# Mutating a nanobody against a Eubacteriales PH domain-containing protein

The starting design is a 121-residue nanobody (VHH) that sits against a helical surface of a PH domain-containing protein from Eubacteriales. The target sequence may be a single domain of that protein.

Target: MTKRERDNWIVNIENTAAVIESQLGAAVVEAVFRRYGAHGTGDLRSSDLPDIFSELYAIEADLN

Starting design: QVQLVESGGGLVQAGGSLRLSCAASGFTSSIYVTHWYRQAPGKEREWVAAIGNRSSSTHYADSVKGRFTISRDNAKNTVYLQMNSLKPEDTAVYYCNVDEVLGPPEFEEYWGQGTQVTVSA

Backbone model:
Amino acid sequence: MTKRERDNWIVNIENTAAVIESQLGAAVVEAVFRRYGAHGTGDLRSSDLPDIFSELYAIEADLN
Amino acid sequence: QVQLVESGGGLVQAGGSLRLSCAASGFTSSIYVTHWYRQAPGKEREWVAAIGNRSSSTHYADSVKGRFTISRDNAKNTVYLQMNSLKPEDTAVYYCNVDEVLGPPEFEEYWGQGTQVTVSA
């Protein structure tokens, strides 16, 4: 995965995480990241990025 | 359809500054990423910077970090690229690009027409 591709996934994850954090609190986002062995976007494995994004997207969809 | 219009390009002496604008309209999704790319003659298109529409974080290519700043004004649906300490090697056509999330894994990509930046020695 190129740096550009990785950074694009990271921005999409951050966009979704920001809304979840504002509505449900930081602990919800932290718990999702922890299941992928991460503390934030910087230590996510590139192979996990599509999966964690899809999970966060589904959580945000449920907020409506 | 998403429409992107860049502006702010021009001719500037080395060490100078320019601010590029990317005005956007027609989004159908609440999640999208705006990028700046550039392409110099005879070179491949190079990613420069990215900003999401919902988070405050920004991302930069190493070649521009510390000199360029990406920002957004959501009221105007406009993303900016502030370019400081410009060098002749920054000479390129600068493109605005949007990656719109339709629903994972579905994304749609849009490009502006480009704006020329020329930095003279």

Numbering runs sequentially along each chain and follows no antibody scheme. The nanobody's CDR1 and CDR2 loops gather around target N15, which hydrogen-bonds with binder Y32, N53, R54 and S55. Nearby, binder S57 and H59 hydrogen-bond to target E14, and binder H35 and D99 to target N8. In CDR3, V101, P104 and F107 cover an aromatic patch made of target W9, F53 and Y57, while framework residues Y37 and W47 lie against target R4.

All structures and binding effects here are computed estimates that would take experiments to confirm. Each mutant is compared with the baseline, meaning the best design up to that point.

## G52P

Under G52P, the interface is predicted to become much weaker. Binder G52, in CDR2, only grazes target V11 and N15, and the proline mutant cannot be placed reliably on the target. Proline adds bulk and restricts the backbone, which may disturb the neighboring residues that bond to target N15. The baseline keeps glycine.

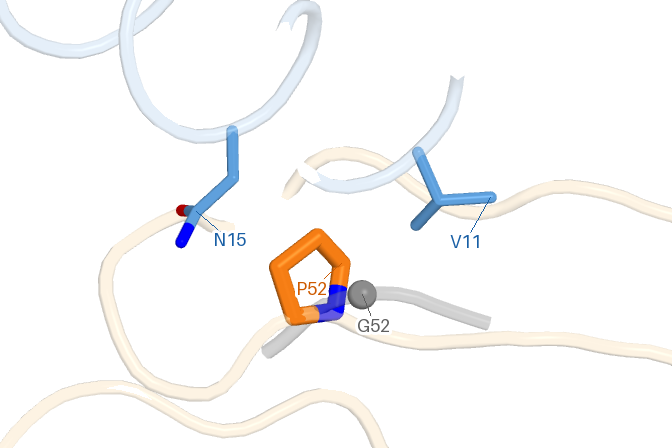
G52P beside target V11 and N15, with the old residue in gray, the new side chain in orange and target residues in blue. Dashes in these pictures mark polar contacts in a single prediction; some don't hold up in repeat predictions, and the text doesn't count them.

## D99N

The takeaway for D99N is that predicted binding deteriorates. Binder D99, in CDR3, hydrogen-bonds to target N8, whereas the mutant has no dependable bound structure. Asparagine is about the same size as aspartate but neutral, which suggests that the acidic group is useful here. The mutation is dropped.

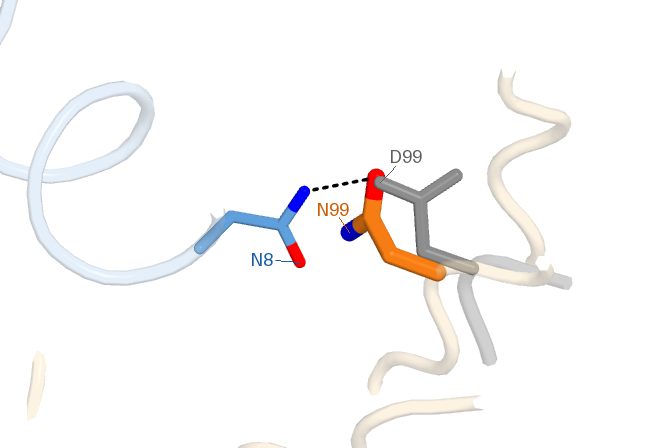
D99N shown with target N8.

## P105G

Mutant P105G is predicted to be affinity-lowering. Binder P105, in CDR3, makes no lasting contact with the target, and the mutant's placement is uncertain, so contacts do not explain the loss. The starting design remains the baseline.

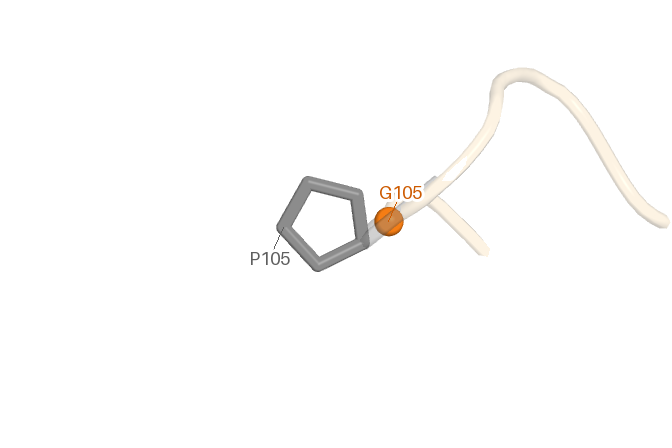
P105G, with no target residue close enough to be drawn.

## S57Y

Against the target, the S57Y mutant is predicted to perform far worse than the baseline. The small CDR2 serine hydrogen-bonds to target E14, and no clear binding arrangement emerges once it is replaced. Tyrosine also has a hydroxyl, but carries it at the end of a large ring that probably fits poorly against this helix. Serine stays.

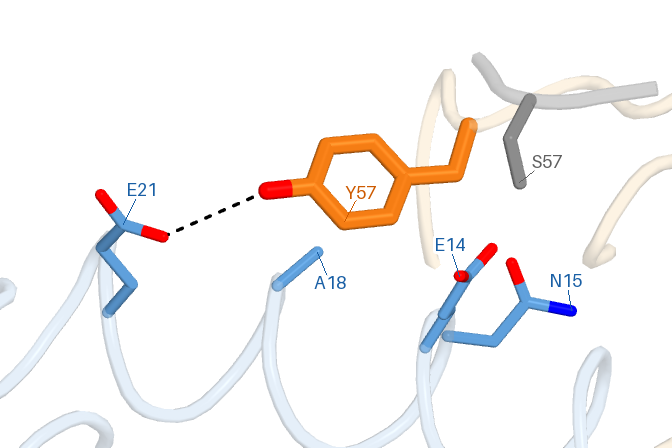
S57Y near target E14, N15, A18 and E21.

## I31A, G52N and D99Y

With I31A, G52N and D99Y together, the modelled interface becomes much weaker. In the baseline, I31 of CDR1 rests on target Y57, binder G52 brushes target V11 and N15, and binder D99 bonds to target N8. The mutant gives no trustworthy contacts to compare. Less hydrophobic surface, crowding in CDR2 and loss of the acid could each contribute, and none of these mutations is kept.

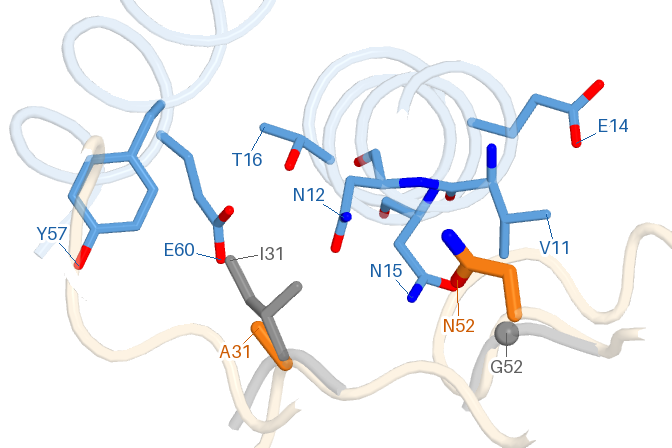
I31A and G52N laid onto the earlier design's pose, with target residues including V11, N15 and Y57.

## I31L and D99E

For I31L with D99E, the takeaway is that predicted binding improves. Binder L31 keeps the contact that isoleucine makes with target Y57 and also reaches target N15, T16 and E60. Binder E99 retains both the negative charge and the hydrogen bond to target N8. Elsewhere, binder H35 stops packing against target N8, and binder R54 loses its salt bridge to target E60.

Leucine branches farther from the backbone than isoleucine and may fill this space better, though the gain cannot be assigned to either mutation alone. Both enter the baseline.

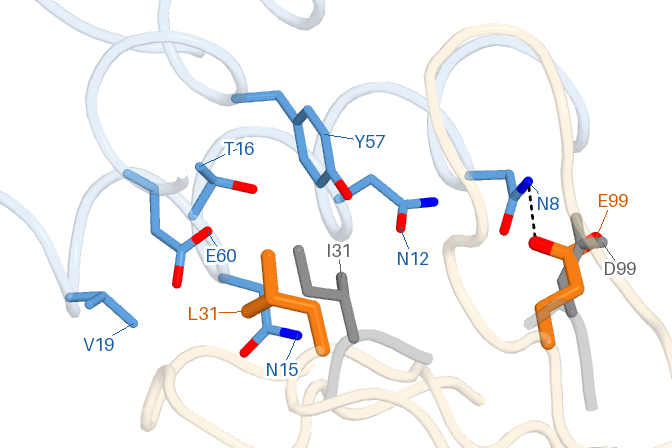
I31L and D99E among target residues including N8, N15, T16, Y57 and E60.

## G52W and F107Y

The mutant carrying G52W and F107Y is computed to be strongly affinity-lowering. Binder G52 lies just within reach of target V11 and N15, and binder F107 now lies against target N12 and F53. The mutant finds no well-defined position on the target. Tryptophan is plausibly too large for the glycine site, although the hydroxyl added to the CDR3 ring could also be costly. Both mutations are discarded.

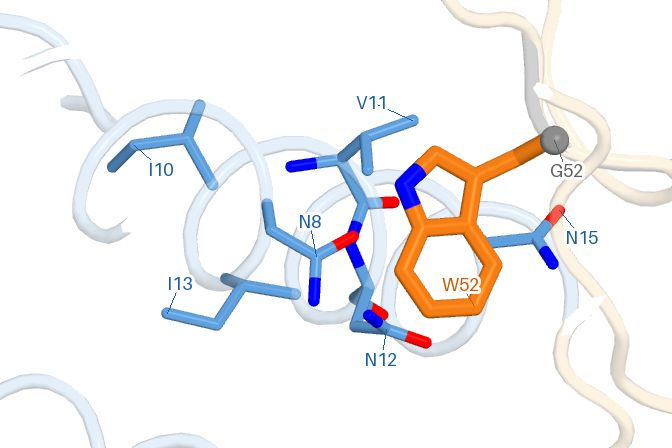
G52W superimposed on the earlier design's pose, near target residues including N8, V11 and N15.

## H59V, V101M and F107V

The H59V, V101M and F107V mutant is expected to perform far worse than the baseline. In CDR2, H59 touches target I10 and V11 and hydrogen-bonds to target E14, while valine touches target D7 and V11 and cannot make that bond. Binder M101 keeps valine's contact with target F53, adds target N12, and swaps packing on target Y57 for a backbone hydrogen bond. Binder V107 loses phenylalanine's hold on target N12 and F53.

The effects spread. Binder S57 gains packing against target E14, binder D62 a salt bridge to target K3, and binder G103 a backbone bond to target Y57. However, binder L31 leaves target Y57, and binder H35 and E99 lose their hydrogen bonds to target N8. The new contacts apparently fail to repay the lost polar bonds and aromatic packing, and the baseline is unchanged.

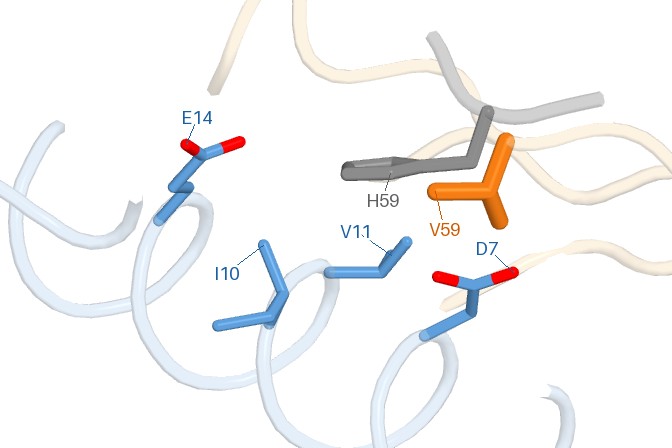
H59V with target D7, I10, V11 and E14.

## Y32D and P104N

Under Y32D and P104N, the interface is expected to weaken greatly. Binder Y32, in CDR1, has a backbone hydrogen bond with target N15, and binder P104 sits against target F53, S54 and Y57. How the mutant would dock is unresolved. Polar asparagine may suit the aromatic patch less than the proline ring does, and aspartate may unsettle CDR1, but the effects cannot be separated. Neither mutation is carried forward.

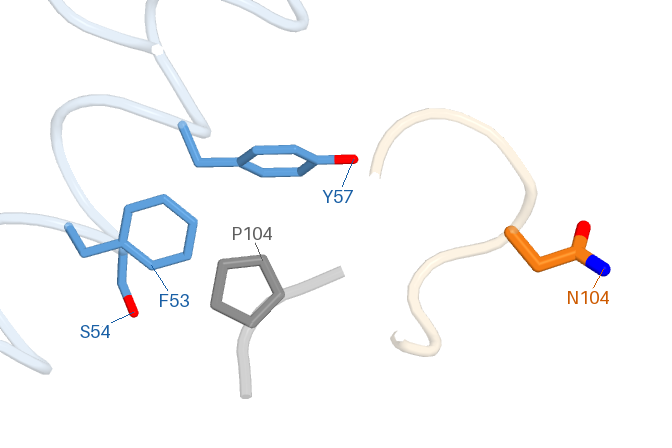
P104N placed on the earlier design's pose beside target F53, S54 and Y57.

## L31F, G52L and S57G

The takeaway for L31F, G52L and S57G is that computed binding deteriorates sharply. In the baseline, binder L31 nestles among target N15, T16, Y57 and E60, binder G52 skims target V11 and N15, and binder S57 bonds to target E14. No reliable complex is obtained for the mutant. The larger side chains might crowd target N15, while S57G removes a bonding hydroxyl. The baseline stands.

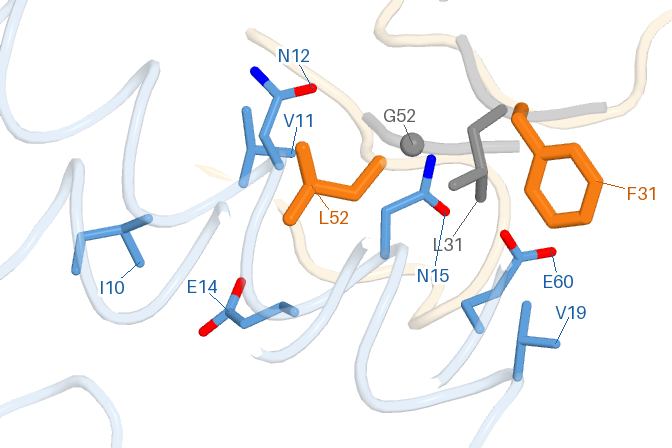
L31F and G52L overlaid on the earlier design's pose, with target residues including V11, N15, V19 and E60.

## P105G on the L31 and E99 background

On this baseline, P105G is predicted to be affinity-enhancing. Neither proline nor glycine holds a steady contact with the target, and neighboring binder P104 loses its packing on target F53, so the contacts offer no clear reason for the gain.

The same mutation is unfavorable in the starting design, which differs only by I31L and D99E. A more flexible CDR3 may therefore help only in certain surroundings. G105 joins the baseline.

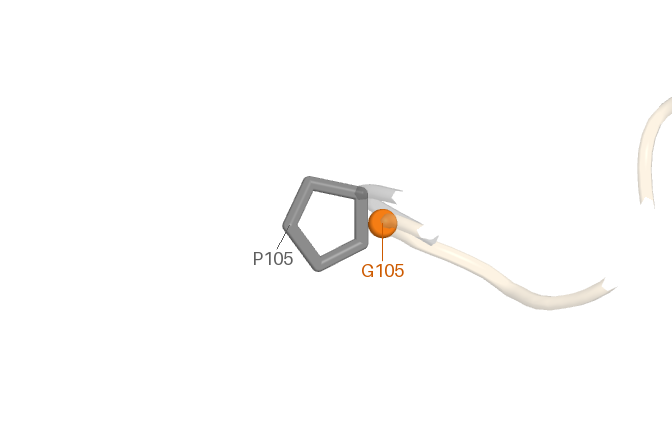
The P105G site, with no target residue near enough to show.

## S30R, S56P and E109Q

Against the target, the S30R, S56P and E109Q mutant is predicted to perform far better than the baseline. In CDR1, S30 scarcely reaches target E60, whereas the long, positively charged arginine forms a salt bridge with it. Binder positions 56 in CDR2 and 109 in CDR3 have no persistent target contact before or after. The salt bridge is the most visible explanation, but this mutant alone cannot apportion the gain. All three mutations are carried forward.

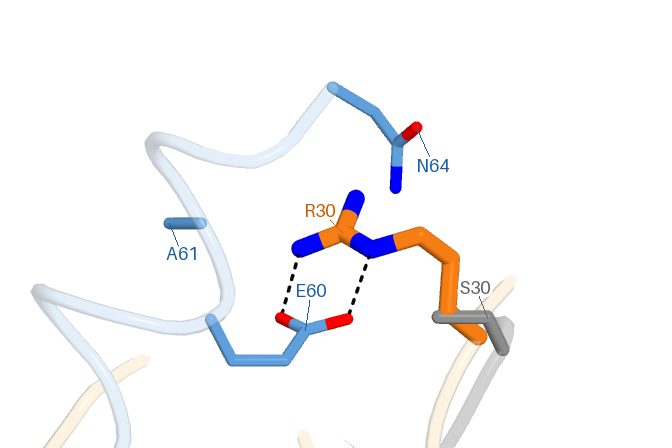
S30R alongside target E60, A61 and N64.

## G52P and S55G

With G52P and S55G, the predicted interface becomes weaker. Binder P52 presses against target V11 and N15, which glycine only brushes. Binder G55 keeps the backbone hydrogen bond to target N15 but gives up serine's packing on target E14 and N15. Between them, binder N53 loses its backbone bond to target N15.

Proline can thus be accommodated in this setting, but the paired mutations seem to disturb the loop's bonding geometry. Neither is kept.

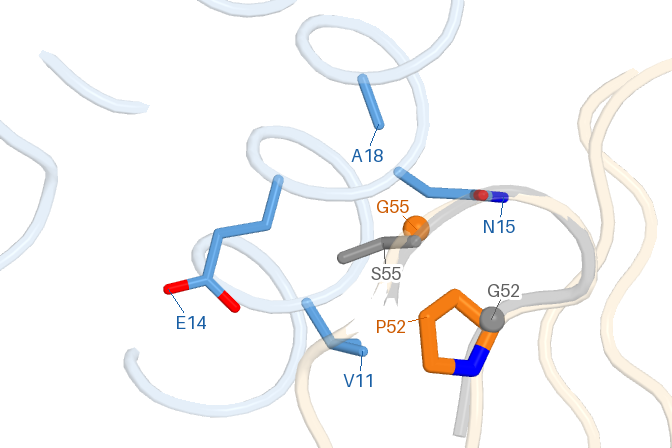
S55G and G52P with target V11, E14, N15 and A18.

## R30S

For the reversion R30S, the takeaway is that predicted binding deteriorates. The salt bridge to target E60 gives way to a glancing contact from serine. Because binder P56 and Q109 remain in place, this comparison isolates a contribution from arginine, although it does not show that the other two are idle. R30 stays.

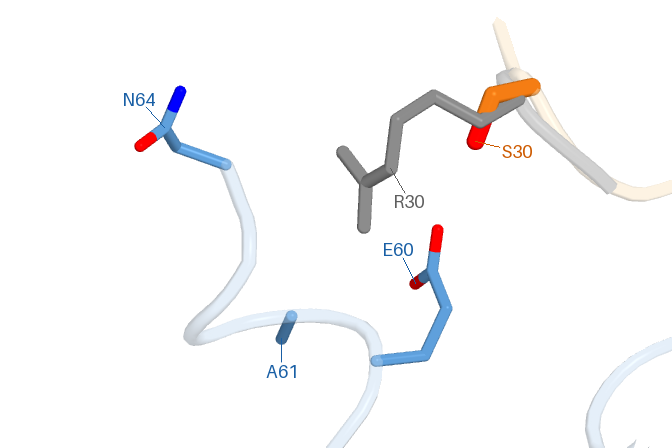
R30S next to target E60, A61 and N64.

## R30K

Mutant R30K is modelled as affinity-lowering. Lysine preserves the positive charge, yet it does not bridge to target E60 and only grazes target N64. Charge alone appears insufficient, and arginine's longer reach and broad guanidinium group probably suit this carboxylate better. The baseline retains arginine.

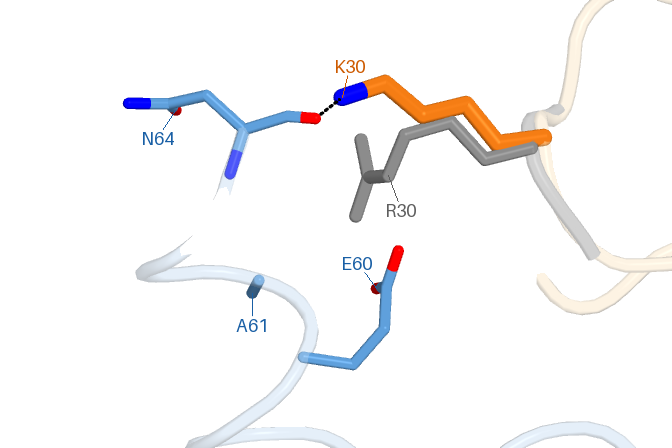
R30K shown with target E60, A61 and N64.

## N53Y

The N53Y mutant is computed to perform far worse than the baseline. Binder N53, in CDR2, makes both backbone and side-chain hydrogen bonds with target N15. Tyrosine preserves only the backbone interaction, and binder L31 also loses its packing on target N15. A compact amide seems to partner the target asparagine in a way that a bulky ring cannot. The mutation is dropped.

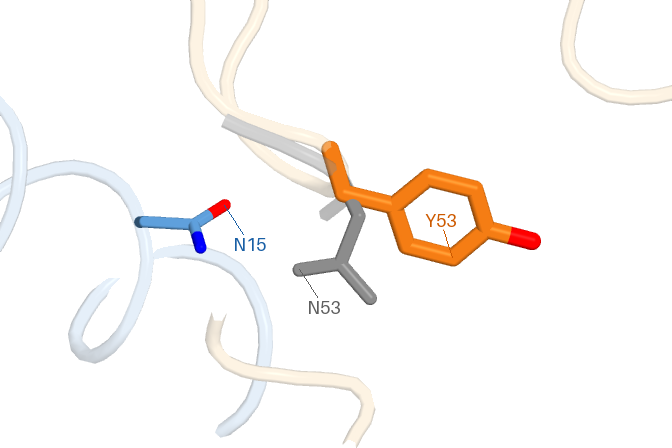
N53Y beside target N15.

## The final design

Best design overall: QVQLVESGGGLVQAGGSLRLSCAASGFTSRLYVTHWYRQAPGKEREWVAAIGNRSPSTHYADSVKGRFTISRDNAKNTVYLQMNSLKPEDTAVYYCNVEEVLGPGEFEQYWGQGTQVTVSA

This design carries S30R, I31L, S56P, D99E, P105G and E109Q. It is predicted to bind far better than the starting design, and its interface is modelled with confidence.

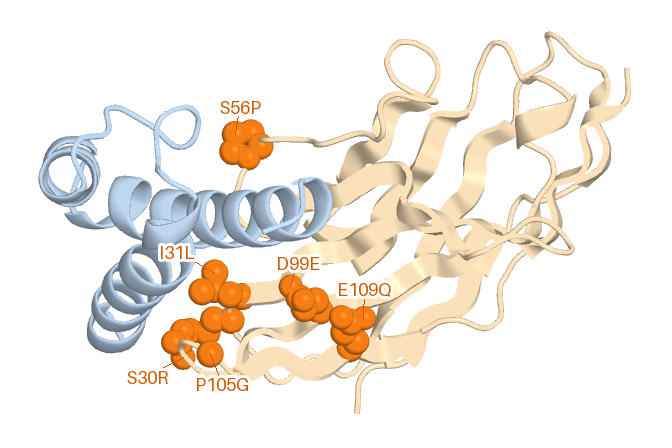
The whole final complex, with the target in pale blue, the binder in pale orange and side chains that differ from the start as orange spheres.

## What this target wants from a binder

The predictions favor a close, polar fit around target N15, which holds backbone hydrogen bonds with binder Y32, N53, R54 and S55. Asparagine at binder position 53 adds a side-chain bond, and glycine is preferred at 52. Every mutant replacing that glycine fares worse, although only proline is tested alone. Near target E14, the favored binder has a small serine at 57 and a hydrogen-bonding histidine at 59.

In CDR1, the predictions favor arginine at 30 over serine or lysine for pairing with target E60. They also favor leucine at 31 together with an acidic glutamate at CDR3 position 99, which bonds to target N12 in the final model, in place of its earlier partner N8. The aromatic patch of target W9, F53 and Y57 is covered by nonpolar binder V101, P104 and F107, though these are varied only in combinations.

The predictions argue against bulky side chains at binder positions 52, 53 and 57, against removing the acid at 99 and, more tentatively, against smaller or more polar residues over the aromatic patch. Positions without steady target contacts can still matter: glycine at binder 105 is disfavored in the starting design but favored once L31 and E99 are present.